Antibody Fv design against a fungal endoribonuclease L-PSP

Target, endoribonuclease L-PSP from Dikarya: MARPSYHVYPGYAAGLSEGFNYSQSVRVGDRIEASGQGGWDRETGKIPEDALEEINQAFSNLDVALKDAGGNGLSQVYRLNLYITDMATLLEPAGEAMRKWFPNHRPLLTAVGVASLALPGMRVEIEAVALDLEGDKANEG

Starting Fv: VH: QVQLVQSGAEVKKPGASVKVSCKAFGYTFTDRDMHWVRQAPGQGLEWVGWINIKKGTPRYAQKFQGRVTMTRDTSISTAYMELSRLRSDDTAVYYCARLSKSTILSGLDYWGQGTMVTVSS VL: DIQMTQSPSSVSASVGDRVTIACQASQSIYSFLNWYQQRPGKAPQLLIYKASTLQSGVPSRFSGSGSGTDFTLTINSLQPEDFATYYCQQSLMLPSTFGGGTKLEIK

The site comprises a helical stretch (Y12, G15, L16, E18, G19, F20), the adjoining G11, and two loops (E43 to G45 and A118 to P120). CDR-H3 lies along the helix, CDR-H2 meets the E43 loop, and the light chain covers F20 and the P120 loop.

Binder residues are marked HC (heavy chain) or LC (light chain) and numbered sequentially along each chain; unmarked residues belong to the target. All complexes are modeled, so the binding outcomes are predictions, not measurements. Each step is compared with the working design, the best one up to that point.

1. LC K50R changes a CDR-L2 lysine that only grazes E18. Predicted binding is improved, and the edit enters the working design. The arginine rests against E18 and forms a salt bridge, probably because its longer reach and broad charged group meet the carboxylate more easily.

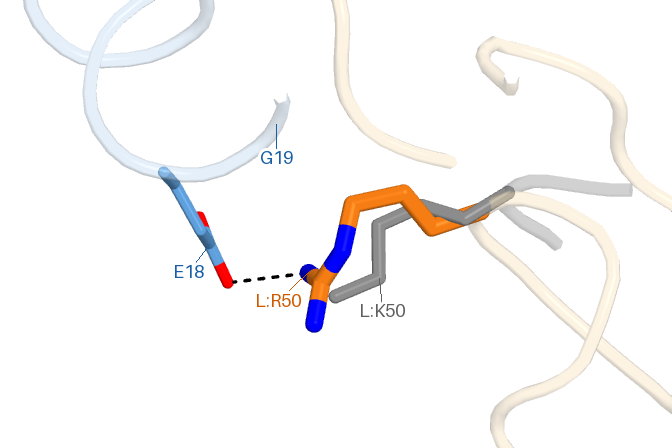
LC K50R beside target E18 and G19, with the old side chain in gray, the new one in orange and target residues in blue. Throughout, dashed lines are the polar contacts of just the one model drawn; the text counts only contacts that most of the models share.

2. HC K101L and LC L92Y replace a lysine salt-bridged to E18 and a leucine that touches P120 and hydrogen-bonds to Y12 through its backbone. The predicted effect is strongly negative, and both are dropped. The model gives no reliable placement, so the new contacts are unknown. Lost charge pairing and added bulk are both plausible causes.

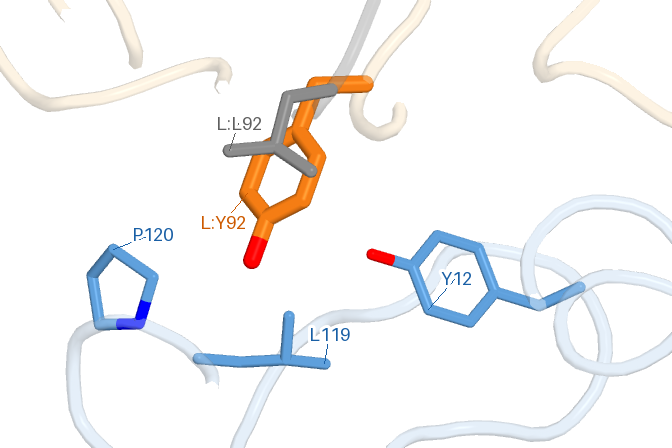
LC L92Y with target Y12, L119 and P120.

3. HC I104T puts a smaller, polar side chain where a CDR-H3 isoleucine lies against Y12 and T44. Predicted binding is essentially unchanged, and the working design stays as it is. Threonine only brushes Y12, E43 and T44, while HC W50 gains contact with E43. Either the isoleucine contributes little or the new contact compensates.

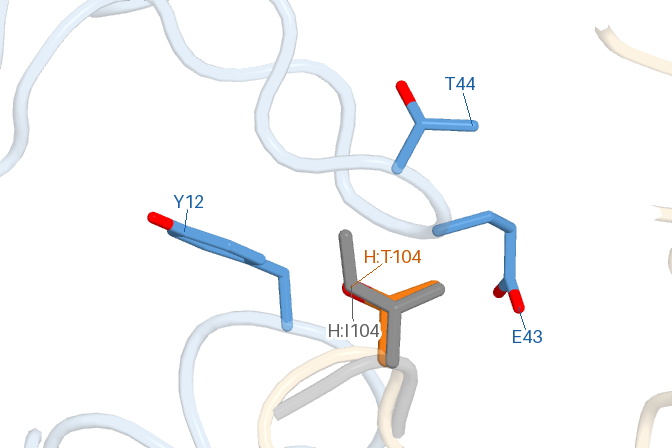
HC I104T with target Y12, E43 and T44.

4. HC R59T/S102N comes with LC L92Y. In the working design, HC R59 sits near the like-charged K46, HC S102 skims G11, and LC L92 contacts Y12 and P120. Predicted binding is greatly reduced, so nothing is kept. The new HC residues make only faint contacts, and the tyrosine lies on L119 and P120 without the backbone hydrogen bond to Y12. Its presence in step 2 as well makes LC L92Y a suspect, though neither step isolates it.

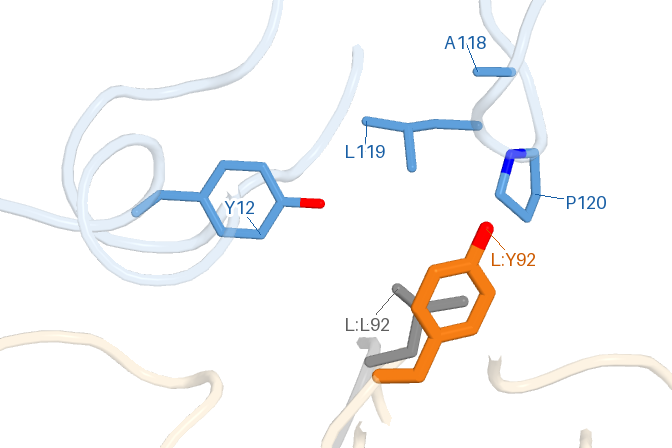
LC L92Y with target Y12, A118, L119 and P120.

5. HC S102G removes a side chain at the edge of G11, and LC R50K reverts the arginine paired with E18. The predicted effect is negative, and neither is retained. Lysine does bridge to E18 here, but HC K101 loses its close fit against E18 and HC T103 its hydrogen bond to the G11 backbone. Glycine may loosen CDR-H3, and the reversion may add to the cost.

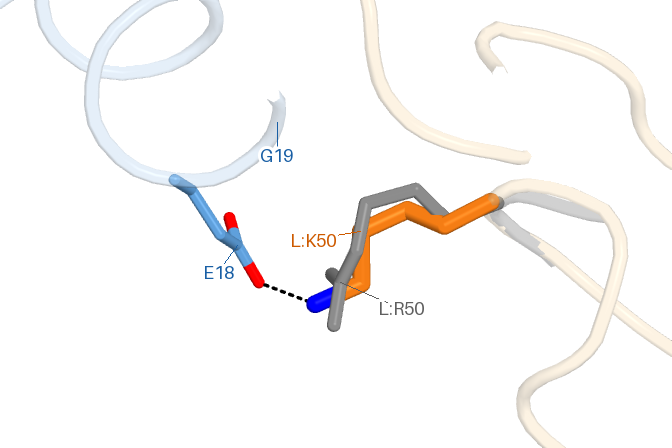
LC R50K with target E18 and G19.

6. HC R59P/L108M replaces the CDR-H2 arginine near K46 and a CDR-H3 leucine with no lasting target contact. Predicted binding is improved, and both edits are carried forward. Proline settles against T44, while methionine stays off the target. Trading charge repulsion for a compact contact is a likely explanation, although an indirect contribution from HC M108 cannot be excluded.

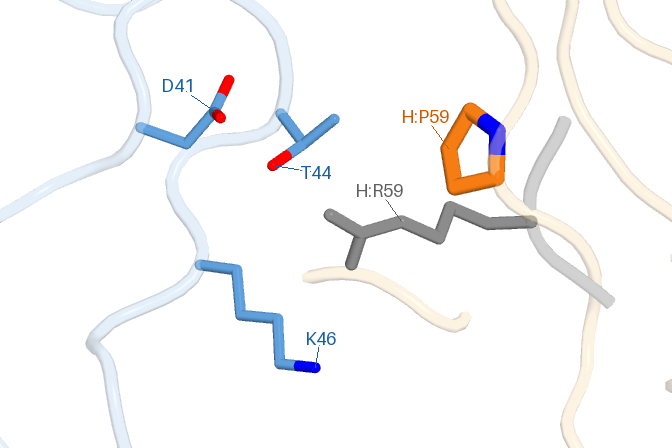
HC R59P with target D41, T44 and K46.

7. LC R50K/M93F alters the arginine bridged to E18 and a CDR-L3 methionine resting on P120. The predicted effect is strongly negative, and the pair is discarded. Lysine hardly reaches E18, phenylalanine still meets P120, and HC W50 loses contact with T44. The missing salt bridge probably matters, and the rigid ring may also shift how the Fv sits.

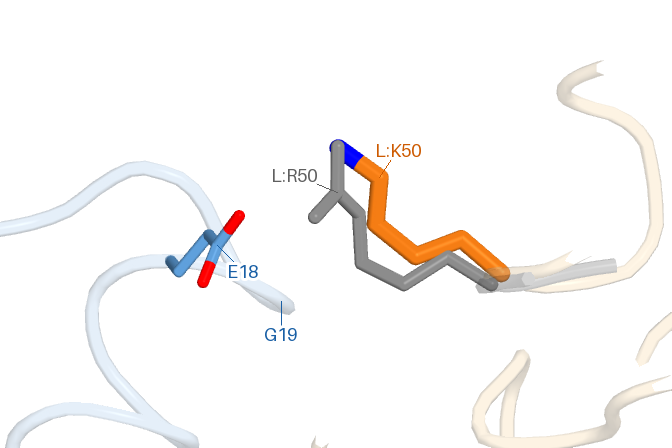
LC R50K beside target E18 and G19.

8. HC N52G/K101N changes the partners of two glutamates: HC N52 hydrogen-bonds to E43, and HC K101 forms a salt bridge with E18. Predicted binding is reduced, and the working design stands. Glycine loses hold of E43 and the HC K55 salt bridge goes too, although HC K54 now touches that glutamate. HC N101 offers E18 a neutral hydrogen bond. Weaker charge pairing at both sites is the likely cost.

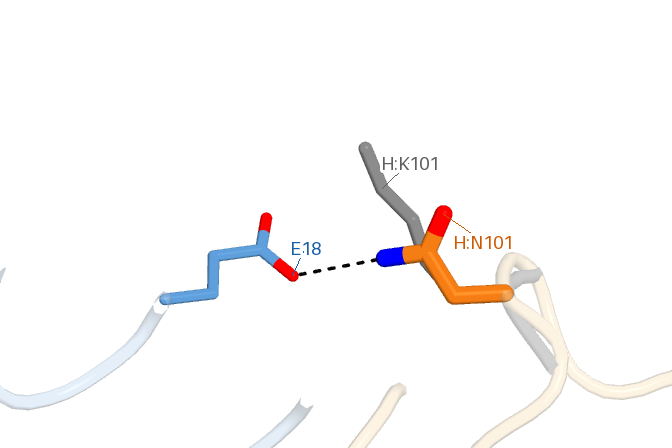
HC K101N with target E18.

9. HC S102P/I104T/G107A edits CDR-H3, where the serine skims G11, the isoleucine lies against Y12 and T44, and the glycine has no consistent target contact. The predicted effect is positive, and all three join the working design. Contacts do not explain the gain, as proline and threonine touch the target only lightly and alanine stays clear. Since HC I104T alone is neutral in step 3, proline, alanine or both may help by steadying the loop.

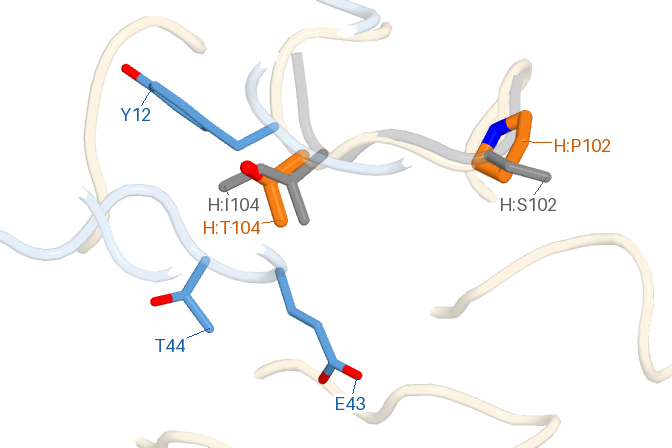
HC S102P/I104T with target Y12, E43 and T44.

10. LC L92F/M93I/L94P rewrites a stretch of CDR-L3. LC L92 touches L119 and P120 and bonds to Y12, LC M93 rests on P120, and LC L94 meets T44. Predicted binding is sharply reduced, and the edits are set aside. The same contacts all persist, leaving the loss unexplained. An aromatic ring, a beta-branched side chain and a proline in succession may strain the loop or fit the surface less closely.

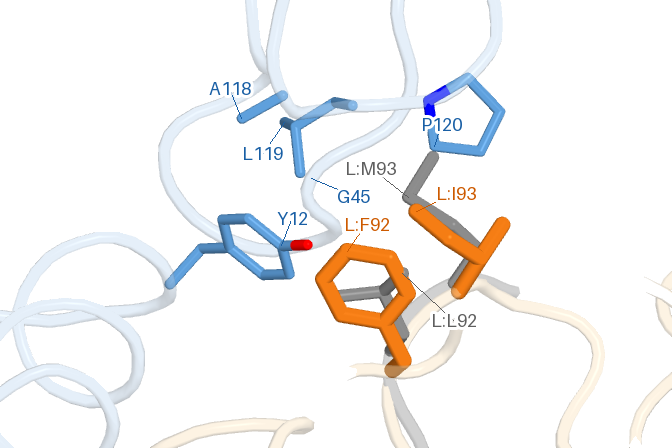
LC L92F/M93I with target Y12, G45, A118, L119 and P120.

11. HC N52L/T103V and LC R50K replace residues that, respectively, hydrogen-bond to E43, hydrogen-bond to the G11 backbone and pair with E18. The predicted effect is strongly negative, and none is adopted. Leucine lies against E43, valine against A14 and G15, and HC T104 gains contact with Y12, but all three polar links are gone. Valine resembles threonine in shape yet lacks its hydroxyl, and nonpolar contact appears to be a poor substitute for these bonds.

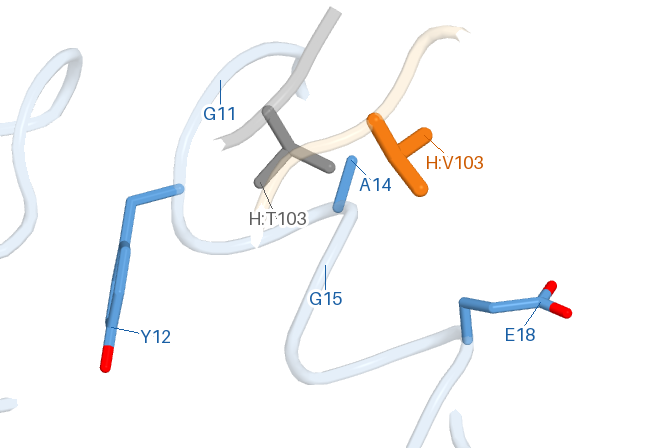
HC T103V with target G11, Y12, A14, G15 and E18.

12. HC L105S shortens the CDR-H3 leucine seated against Y12, G15 and L16. Predicted binding is greatly reduced, so leucine stays. Serine makes only glancing contact with those residues. Because G15 has no side chain, it probably leaves a hollow on the helix that leucine fills and a small polar residue cannot. Here the loss traces to a single edit.

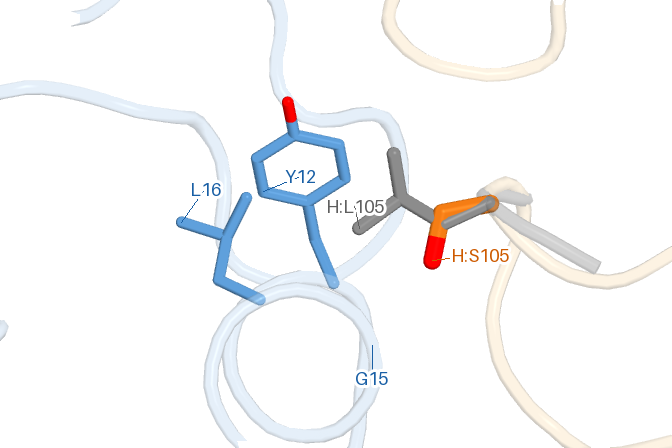
HC L105S with target Y12, G15 and L16.

13. LC L92M/M93T changes two residues lying on P120, the first of which also contacts L119 and Y12. The predicted effect is negative, and neither goes forward. Both new residues reach P120 and the backbone bond to Y12 survives, but the L119 contact is lost. Leucine's shape may suit this spot better, or threonine may give P120 too little nonpolar surface.

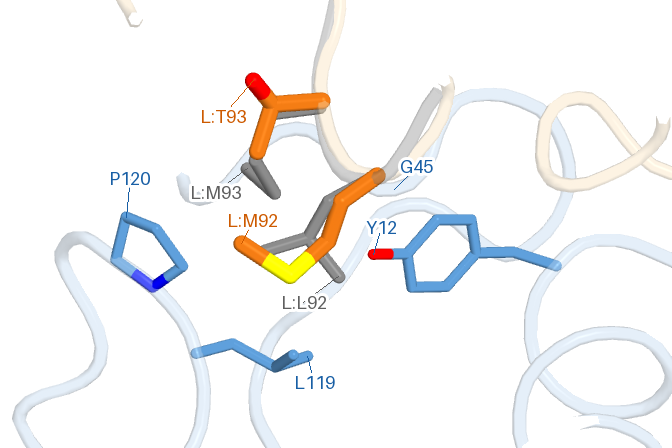
LC L92M/M93T with target Y12, G45, L119 and P120.

14. LC F32W/L94R enlarges the CDR-L1 ring covering G19 and F20 and puts a charge in place of the leucine against T44. Predicted binding is much reduced, and both are rejected. Tryptophan keeps the same partners, while arginine only skirts E43 and T44. HC N52 loses its bond to E43, HC K101 fits less closely against E18, and HC T103 switches its hydrogen bond from G11 to E18. The larger side chains may be displacing the heavy chain.

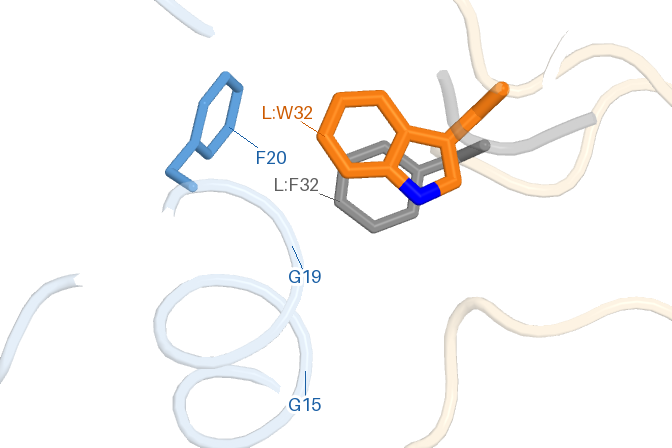
LC F32W with target G15, G19 and F20.

15. HC T57E/P102Q is combined with LC M93L. HC T57 hydrogen-bonds to E43, HC P102 grazes G11, and LC M93 rests on P120. The predicted effect is negative, leaving the working design as it is. Glutamine and leucine keep their predecessors' contacts, but HC E57 has none, plausibly because E43 repels it. Close contact is also lost between HC K55 and E43, HC K101 and E18, and LC L92 and L119. Removing the proline may additionally relax CDR-H3.

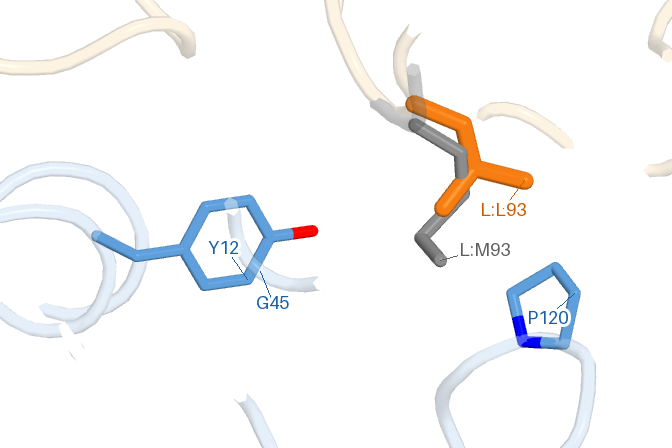
LC M93L with target Y12, G45 and P120.

16. LC Y30D/R50Y replaces a tyrosine that lies against F20 and A118 and bonds to the A118 backbone, along with the arginine paired with E18. Predicted binding is heavily reduced, and neither edit is kept. Aspartate retains only the F20 contact, LC Y50 fails to engage the target, and HC P59 comes off T44. Losing both the A118 bond and an E18 salt bridge probably accounts for the drop.

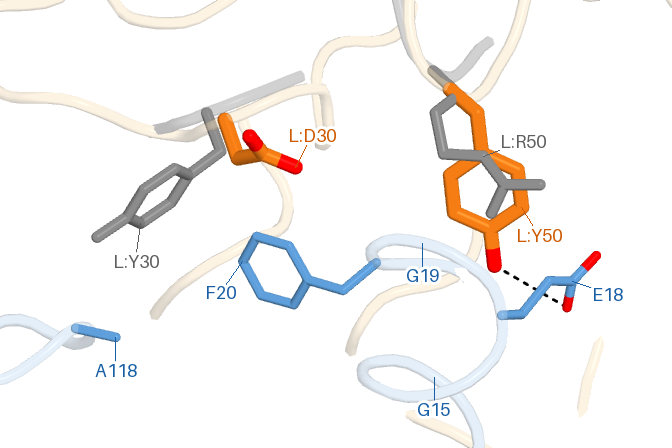
LC Y30D/R50Y with target G15, E18, G19, F20 and A118.

The best design overall is the working design from step 9, which carries LC K50R and HC R59P/S102P/I104T/G107A/L108M. Its predicted binding is greatly improved over the start, and its interface is modeled with confidence.

Final Fv: VH: QVQLVQSGAEVKKPGASVKVSCKAFGYTFTDRDMHWVRQAPGQGLEWVGWINIKKGTPPYAQKFQGRVTMTRDTSISTAYMELSRLRSDDTAVYYCARLSKPTTLSAMDYWGQGTMVTVSS VL: DIQMTQSPSSVSASVGDRVTIACQASQSIYSFLNWYQQRPGKAPQLLIYRASTLQSGVPSRFSGSGSGTDFTLTINSLQPEDFATYYCQQSLMLPSTFGGGTKLEIK

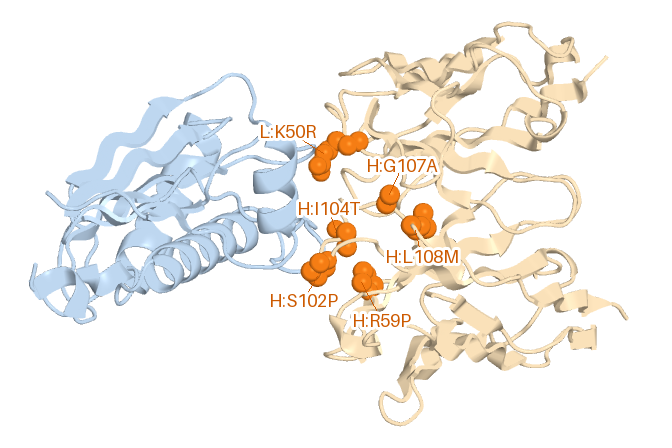
The whole final complex, with the target in pale blue, the binder in pale orange and side chains that differ from the start as orange spheres.

On the target helix, the predictions favor a sizeable nonpolar side chain against Y12, G15 and L16, making HC L105 the clearest anchor. They also favor positive charge around E18, from HC K101 and from arginine rather than lysine at LC 50. HC 104 tolerates either isoleucine or threonine.

The other preferences rest on combined edits and are less certain. The G11 backbone is served by the hydroxyl of HC T103, and E43 by hydrogen bonds from HC N52 and HC T57 and the charge of HC K55. Nonpolar HC W50, HC P59 and LC L94 surround T44. The aromatic LC Y30 and LC F32 cover F20 and its surroundings, and LC L92 and LC M93 fit the P120 loop. HC P102 and HC A107 may help by holding CDR-H3 in shape.

The predictions argue against a small polar residue at HC 105, like charges near K46 or E43, trading polar bonds for nonpolar contact, and extra aromatic bulk at LC 32, LC 92 or LC 93.